# Substitutions in a nanobody directed at a Nocardia N-acetyltransferase

The target is an N-acetyltransferase from Nocardia, or possibly one domain of it: MREVISAPDWNRDPGNTTTAMVVTVTDHVAALPHRWWGRALVWNPEMRGPATTFRWDLLSGIADAADADRIAEALFSVVRDEAALYFVPEASLLTANLLLAAVRGGRTLTDVLDWIHTGDLREPYRLLDMSGEDGPTADLDTFREAPAGEQAAIWAVARQAMLPLDYGPILAALGAHAGAGSTIEQLPVLGAGALAAHREIFVVEVPGTRSAGVAAALRAELLLAAHEAGLSTHVVNIGTERRSA

The starting binder is a 125-residue nanobody: QVQLQESGGGLVQPGGSLRLSCAASGFAFEIAGMSWVRQAPGEGREWVSYINVATGLTYYADSVKGRFTIARDNVKNTLYLLMDSLKSDDTAVYYCARNREPGPRSLTVDAIDVWGQGTQVTVSS

A model of the two together, with the target as the first chain:
């Protein structure tokens, strides 16, 4: 197993500290910059490095509240500020319930982002209630009973994590945006199980980018799907400088 | 066959530091939610800290925030708790624990499905 990989040159970062995470679903370690470009499926919607070759339907991984919880928590992995971290559990729970509402109501990630942007709980509450999701509706009731300052802080953290995803290339790469004219929108939409069966998947996860949280979520879902399929996985850190550990 | 084995407990003076380790086996550590839980003498179990192993996201109970650090090493399948600025109130048996599911509902003892045997930490002047 090798942690030492040539740094990708995503348009030369002046700080020269860019790091990318790569997942390979295989029985052995692969140091794959050149293979990455050739045969692997690539998720890289922000166009730093190799082009994206598939779209991932983020909502397709959600069958129940536990799945929504898991995916939401991974999305919030980008939150690092100490003050914001205090509210992440509540913001993540709020977002998990909105994602579940979208799944239950046949809605899209764009609808979830709109709810977060506006602070609108009426529609997601209705969808969860109509679907018999008693736990999630009780969670939303508890949130609405909190002091207004606390509600505002929780929304601010949710917006910090989620609104950067309201960006066409990312939405298209998540299968949430069906607009025409984008090369990403013409790519196949694949679930984590189908991706794990392909065995060579590059998920480009660069800290500080708009897509970092979703890339982390896709990596976690791919690892879970590979594990459920009895496949070995390897995660390789590729950066612009040599990393130990 | 799932196992969690803690080590690193001991006696330490107030203001001191200690590092707990937990060796994990028999499950996919790399995708797990993992916690530390403690139980003071005569008390119920208190959730202390949580990490999503896949993403590195961490949470802490208010009583330990700023003093304790949870960490993991995916190569060694090992969970850590670094405890600084220890107080007598931190005296407890510390349990390594696996959460049933990762996620925002995991910050409670009720979310734990696998427990280690515990390691004693005693903070005494």
């Amino acid at each position: 197993m090798r942690e030492v990989i040539s740094a990708p040159d995503w348009n030369r970062d002046p700080g020269n500290t860019t790091t990318a995470m790569v997942v390979t679903v295989t029985d052995h370690v692969a140091a794959l910059p050149h293979r990455w470009w050739g045969r692997a499926l690539v998720w890289n919607p922000e166009m730093r490095g190799p082009a994206t070759t598939f779209r991932w339907d983020l909502l397709s991984g959600i069958a129940d509240a536990a799945d929504a919880d898991r995916i939401a928590e991974a999305l919030f992995s980008v939150v690092r500020d100490e003050a914001a971290l205090y509210f992440v559990p509540e913001a993540s729970l709020l977002t998990a319930n909105l994602l579940l509402a979208a799944v239950r109501g046949g809605r899209t990630l764009t609808d979830v982002l709109d709810w977060i942007h506006t602070g609108d709980l009426r529609e997601p509450y209705r969808l969860l209630d109509m679907s018999g999701e008693d736990g999630p509706t009780a969670d939303l009731d508890t949130f609405r009973e909190a002091p207004a300052g606390e509600q505002a802080a929780i929304w601010a953290v949710a917006r910090q994590a989620m609104l950067p995803l309201d960006y066409g290339p990312i939405l298209a790469a998540l299968g949430a945006h069906a607009g025409a004219g984008s090369t990403i929108e013409q790519l196949p939409v694949l679930g984590a199980g189908a991706l794990a069966a392909h065995r060579e998947i590059f998920v480009v996860e660069v800290p500080g980018t708009r897509s970092a949280g979703v890339a982390a979520a896709l990596r976690a879902e791919l690892l879970l799907a590979a594990h459920e399929a009895g496949l070995s996985t390897h995660v390789v850190n590729i950066g612009t400088e040599r990393r130990s550990a | 066959q799932v196992q969690l084995q803690e080590s690193g407990g001991g006696l330490v003076q107030p203001g001191g530091s200690l590092r707990l380790s937990c060796a994990a086996s028999g499950f996919a550590f790399e995708i797990a939610g993992m916690s530390w839980v403690r139980q003071a003498p005569g008390e119920g179990r208190e959730w202390v800290s949580y990490i999503n192993v896949a993403t590195g996201l961490t949470y802490y109970a208010d009583s330990v925030k700023g003093r304790f650090t949870i960490a993991r090493d995916n190569v060694k399948n090992t969970l850590y708790l670094l405890m600084d600025s220890l107080k007598s109130d931190d005296t407890a048996v510390y349990y390594c624990a696996r959460n049933r599911e990762p996620g925002p509902r995991s910050l409670t003892v009720d979310a734990i499905d696998v427990w280690g045997q515990g390691t004693q930490v005693t903070v005494s002047s």

The site is largely helical. At its centre, target Glu73 forms hydrogen bonds with binder Tyr50 and Asn52 in CDR2 and with the backbone of Gly103 in CDR3. CDR3 also covers target Asp69, Ser92 and Leu93, while CDR1 rests against target Leu223, Leu224 and His227.

All structures and binding outcomes described here are computed rather than measured. Numbering is sequential along each chain and follows no antibody scheme. Each candidate is compared with the baseline, the best design up to that point.

## P104S and R105K

The model indicates that P104S with R105K, both in CDR3, greatly weakens the interface. Binder Pro104 normally lies against target Asp69, Ser92 and Leu93. Binder Arg105 forms salt bridges with target Asp69 and Asp139, hydrogen-bonds to Asn97 and touches Leu93. The candidate cannot be placed reliably, and this pairing does not separate the two effects.

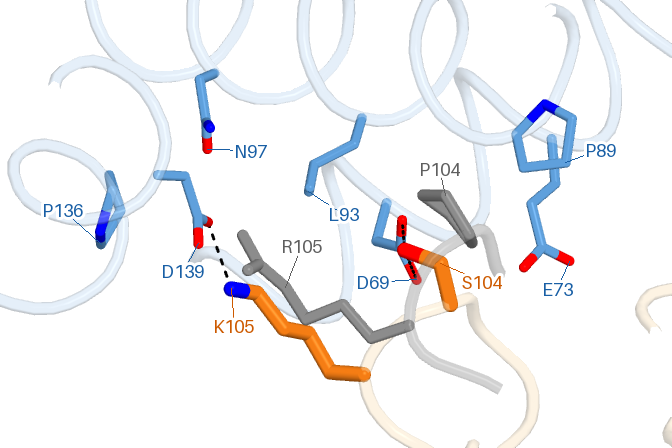
P104S and R105K near target Asp69, Leu93 and Asp139, with old side chains gray, new ones orange and target residues blue. In every panel, a dashed line is a polar contact in that particular model; some don't hold up in repeat predictions, and the text doesn't count them.

## R105N

Relative to the baseline, the predicted outcome for R105N is a large loss. No dependable binding mode emerges. Asparagine is short and neutral, so it probably cannot link the two target aspartates as arginine does.

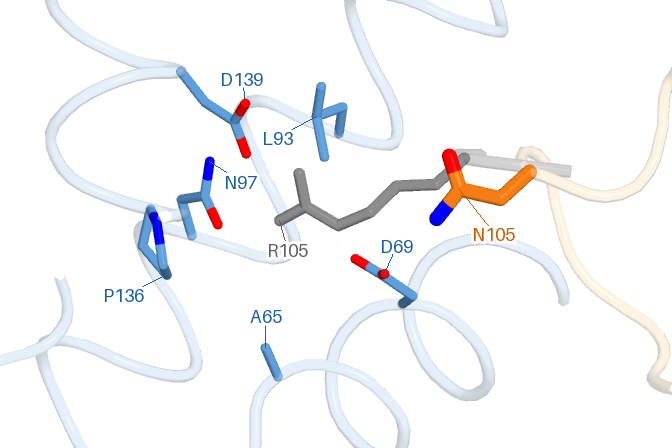
R105N with target Asp69, Asn97 and Asp139.

## G103A

With G103A, predicted binding falls sharply. The backbone of binder Gly103 hydrogen-bonds to target Glu73, whereas the alanine variant has no well-defined position on the target. Even a methyl group may crowd this spot or disfavor a loop conformation open to glycine.

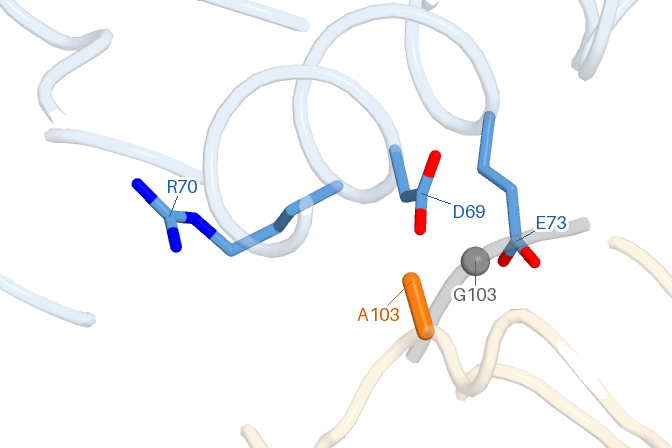
G103A with target Asp69, Arg70 and Glu73.

## I31Y

In the model, the CDR1 substitution I31Y weakens the interface severely. Binder Ile31 sits against target Leu223, Leu224 and His227. A larger, more polar ring plausibly fits this mostly hydrophobic patch poorly, although the complex is too uncertain to show how.

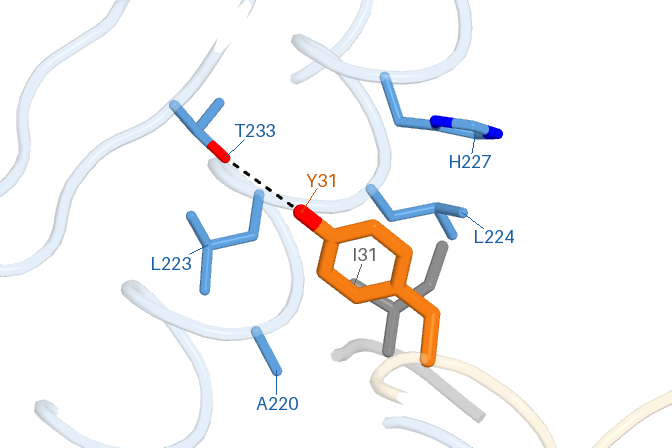
I31Y with target Leu223, Leu224 and His227.

## G103R

The computed result of G103R is a heavy loss. Arginine might seem to complement target Glu73, the partner of the glycine backbone, but no credible complex forms. As with alanine, space or backbone geometry appears to be the constraint.

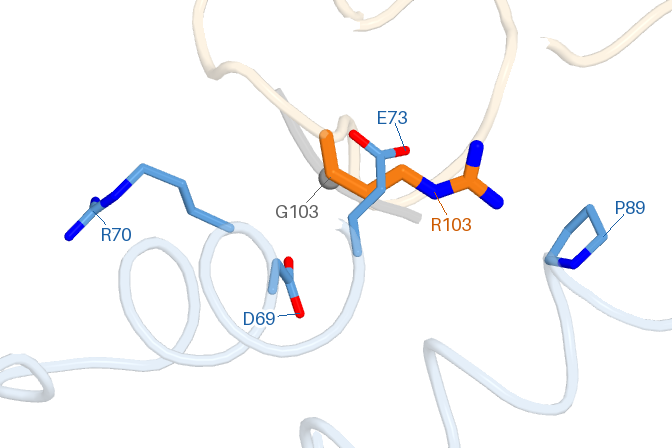
G103R laid onto the earlier design's pose, with target Asp69, Arg70 and Glu73.

## R105Q

When the binder carries R105Q, expected binding drops steeply. Glutamine reaches further than asparagine and can donate hydrogen bonds, yet its placement is also unresolved. The salt bridges to target Asp69 and Asp139, which no amide can form, are the likely missing element.

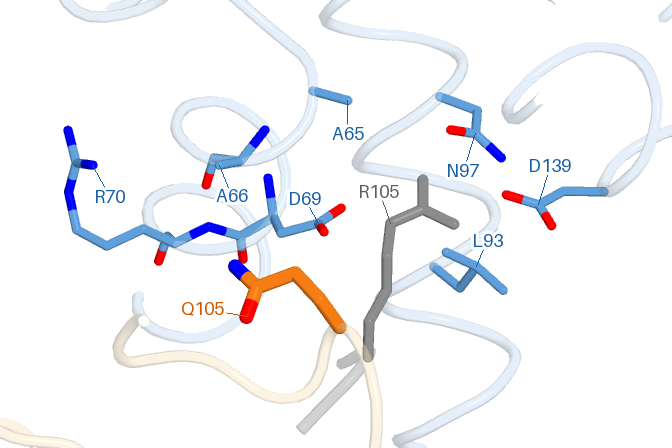
R105Q laid onto the earlier design's pose, with target Asp69, Asn97 and Asp139.

## P104F

P104F is modelled to weaken the interface, though less drastically than the preceding substitutions. Proline's fit against target Asp69, Ser92 and Leu93 gives way to an uncertain arrangement. Hydrophobicity alone seems insufficient, perhaps because phenylalanine is bulkier and does not restrain the backbone as proline does.

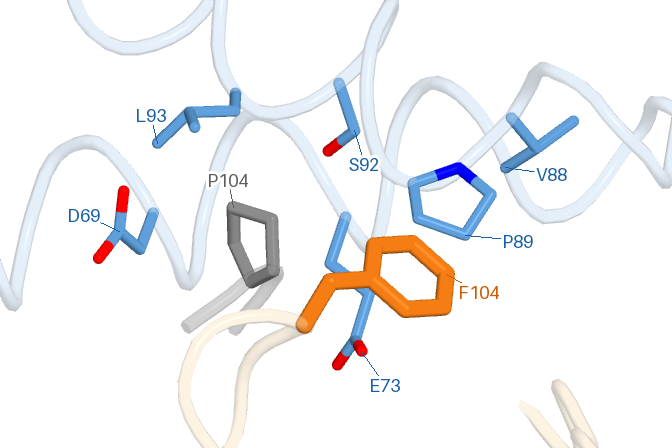
P104F with target Asp69, Ser92 and Leu93.

## T55L

For T55L in CDR2, the predicted outcome is a gain. Binder Thr55 touches target Ala74 and Ser77. Leucine keeps the Ala74 contact and exchanges Ser77 for target Glu73 and Ala216. A nonpolar side chain probably suits the surface presented by the two alanines. T55L enters the baseline.

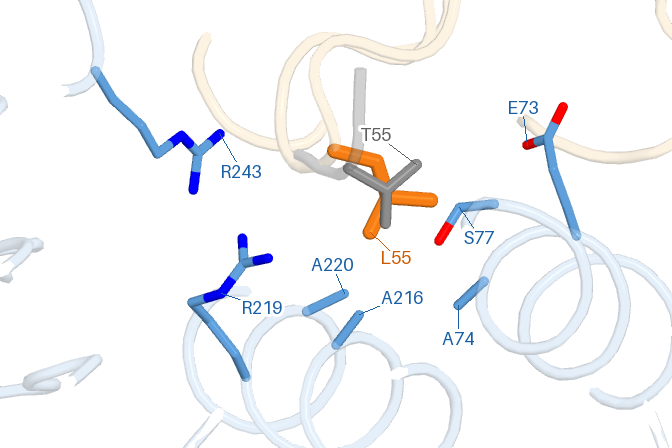
T55L with target Glu73, Ala74, Ser77 and Ala216.

## G33Y

On introducing G33Y in CDR1, predicted binding stays about level. Binder Gly33 has no persistent target contact, and tyrosine only grazes target Arg70. Meanwhile, binder Pro104 loses its packing against target Asp69 and Ser92. The added ring seems to offer no net benefit and is not retained.

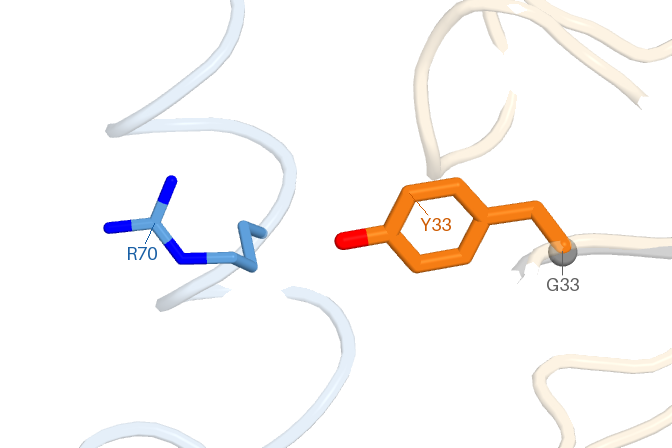
G33Y with target Arg70.

## P104S

According to the model, P104S alone weakens the interface greatly. Serine hydrogen-bonds to target Ser92, and the backbones of binder Ser104 and Arg105 both gain hydrogen bonds to target Asp69. These apparently fail to repay the loss of proline's packing and rigidity. New hydrogen bonds often yield little because they replace bonds to water.

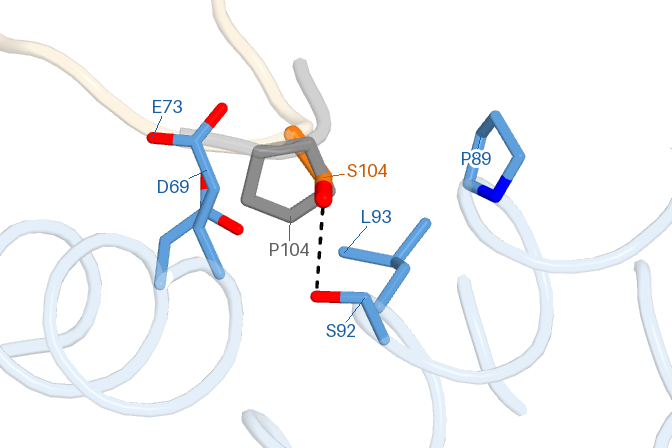
P104S with target Asp69, Ser92 and Leu93.

## R100K and E101T

Against the baseline, R100K with E101T gives a computed gain. In CDR3, neither arginine nor lysine at position 100 holds a steady target contact, and threonine at 101 touches target Ala66 as glutamate does. A contact between binder Leu57 and target Ser77 disappears.

These contacts do not explain the improvement. Removing a negative charge near an acidic part of the target could help, but neither substitution is tested alone. Both join T55L in the baseline.

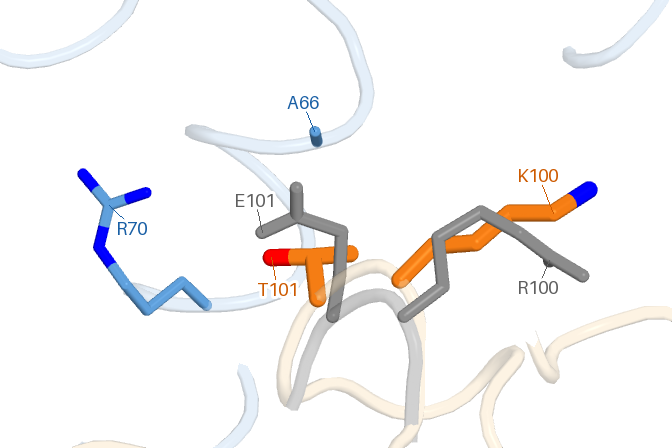
R100K and E101T with target Ala66 and Arg70.

## G103R in the Leu55, Lys100, Thr101 background

If G103R is made in this baseline, predicted binding again falls sharply. The model cannot settle on a complex, whereas glycine maintains its backbone bond to target Glu73. The intervening substitutions evidently do not relax the constraint.

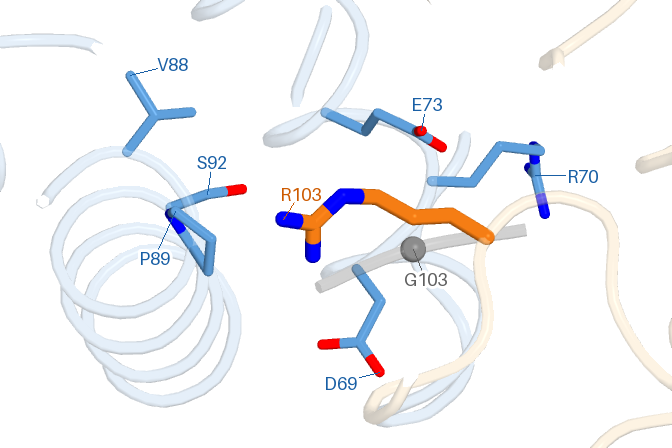
G103R with target Asp69, Glu73 and Pro89.

## I31M and L57H

The model finds that I31M with L57H weakens the interface substantially. In CDR1, Met31 keeps target Leu223 and His227 but loses Leu224, and binder Ala28 parts from His227. In CDR2, His57 replaces leucine's packing against target Glu73 with a hydrogen bond and touches target Ser77. Poorer CDR1 packing would agree with the I31Y result, although histidine may also contribute.

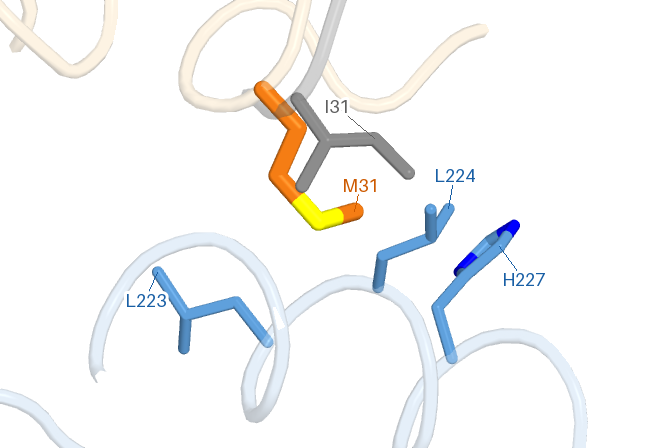
I31M with target Leu223, Leu224 and His227.

## L55V

The predicted outcome of L55V is an improvement. In the current baseline, binder Leu55 touches target Glu73 and Ala74, while valine contacts Ala74, Ser77 and Ala216. Binder Glu30 also gains packing against target Leu223, and the backbone of binder Ala54 recovers a hydrogen bond to target Arg219 seen in the starting design.

Valine combines the branched shape of threonine with the nonpolar character of leucine, which may let CDR2 seat more closely. It is carried forward.

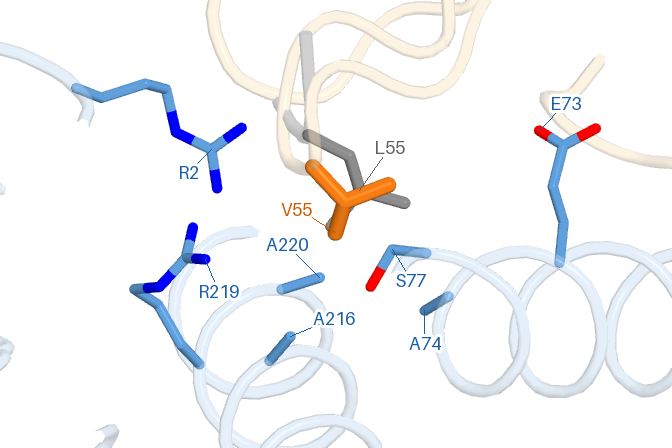
L55V with target Ala74, Ser77, Ala216 and Arg219.

## T101I and R105G

With T101I and R105G together, expected binding declines steeply. No reliable complex remains to show whether isoleucine keeps threonine's contact with target Ala66. Glycine removes the side chain that bridges target Asp69 and Asp139, a likely cause given the earlier Arg105 variants, though not isolated here.

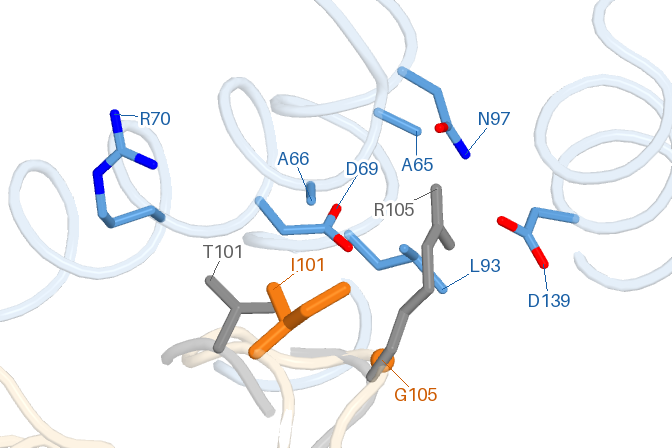
T101I and R105G with target Ala66, Asp69 and Asp139.

## A54W and G103N

A54W with G103N yields a far weaker modelled interface. Both original residues bind through their backbones, Ala54 to target Arg219 and Gly103 to target Glu73, and the candidate has no trustworthy placement. Losing the glycine could suffice, so the effect of tryptophan remains unknown.

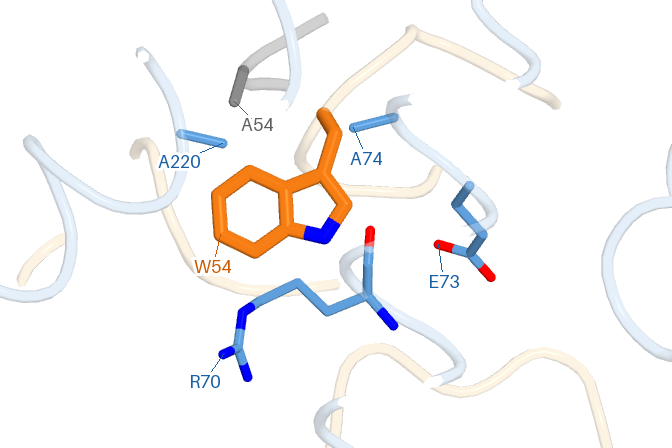
A54W with target Arg70, Glu73, Ala74 and Ala220.

## A54P and T101G

For A54P with T101G, the prediction is a large loss. The binding mode becomes indeterminate. Proline may distort the CDR2 backbone that bonds to target Arg219, while glycine may loosen CDR3 and forfeit packing against target Ala66. Their contributions cannot be separated.

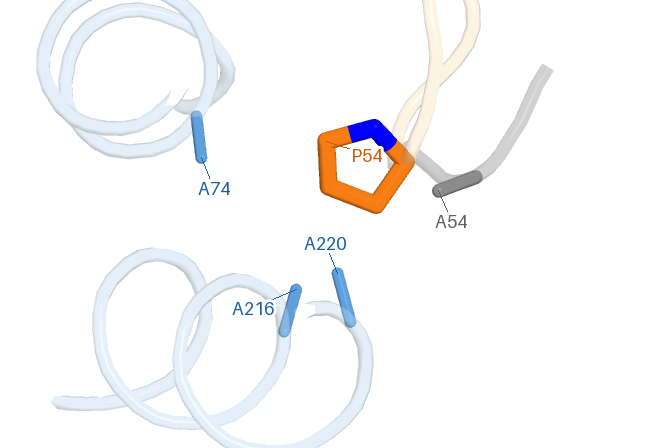
A54P with target Ala74, Ala216 and Ala220.

## The design carrying T55V, R100K and E101T

The best design overall has this sequence: QVQLQESGGGLVQPGGSLRLSCAASGFAFEIAGMSWVRQAPGEGREWVSYINVAVGLTYYADSVKGRFTIARDNVKNTLYLLMDSLKSDDTAVYYCARNKTPGPRSLTVDAIDVWGQGTQVTVSS

It differs from the start by T55V, R100K and E101T. Its interface is modelled with confidence, and its predicted binding is far better than that of the starting nanobody.

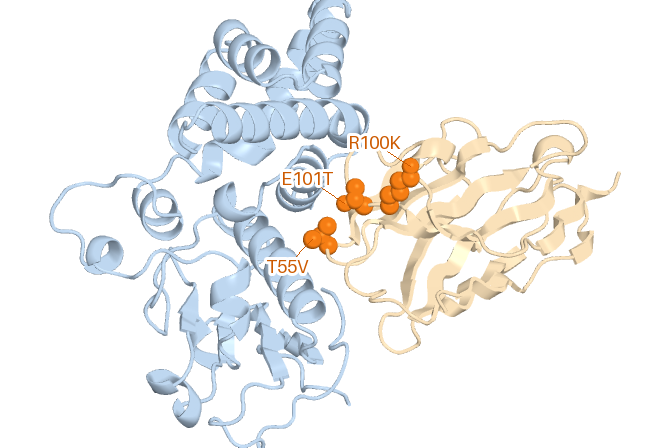
The final complex, with the target pale blue, the binder pale orange and the side chains of T55V, R100K and E101T as orange spheres.

## What the target asks of a binder

The predictions favor a CDR3 that retains Gly103, Pro104 and Arg105. Glycine presents its backbone to target Glu73, proline packs compactly against target Ser92 and Leu93, and arginine supplies a long cation for target Asp69 and Asp139. Every candidate altering this segment fares worse.

Elsewhere, the favored binder keeps aliphatic Ile31 against target Leu223 and Leu224. It also keeps Ala54 by target Arg219, although that position is varied only in pairs, and Tyr50 and Asn52, the untested hydrogen-bond partners of target Glu73.

The clearest room for gain is at binder position 55, where a small, branched, nonpolar side chain suits target Ala74 and Ala216. Binder Lys100 and Thr101 are favored as a pair. The predictions argue against adding a side chain at 103, neutralizing 105, placing tyrosine at 31, or trading the packing of Pro104 for extra hydrogen bonds.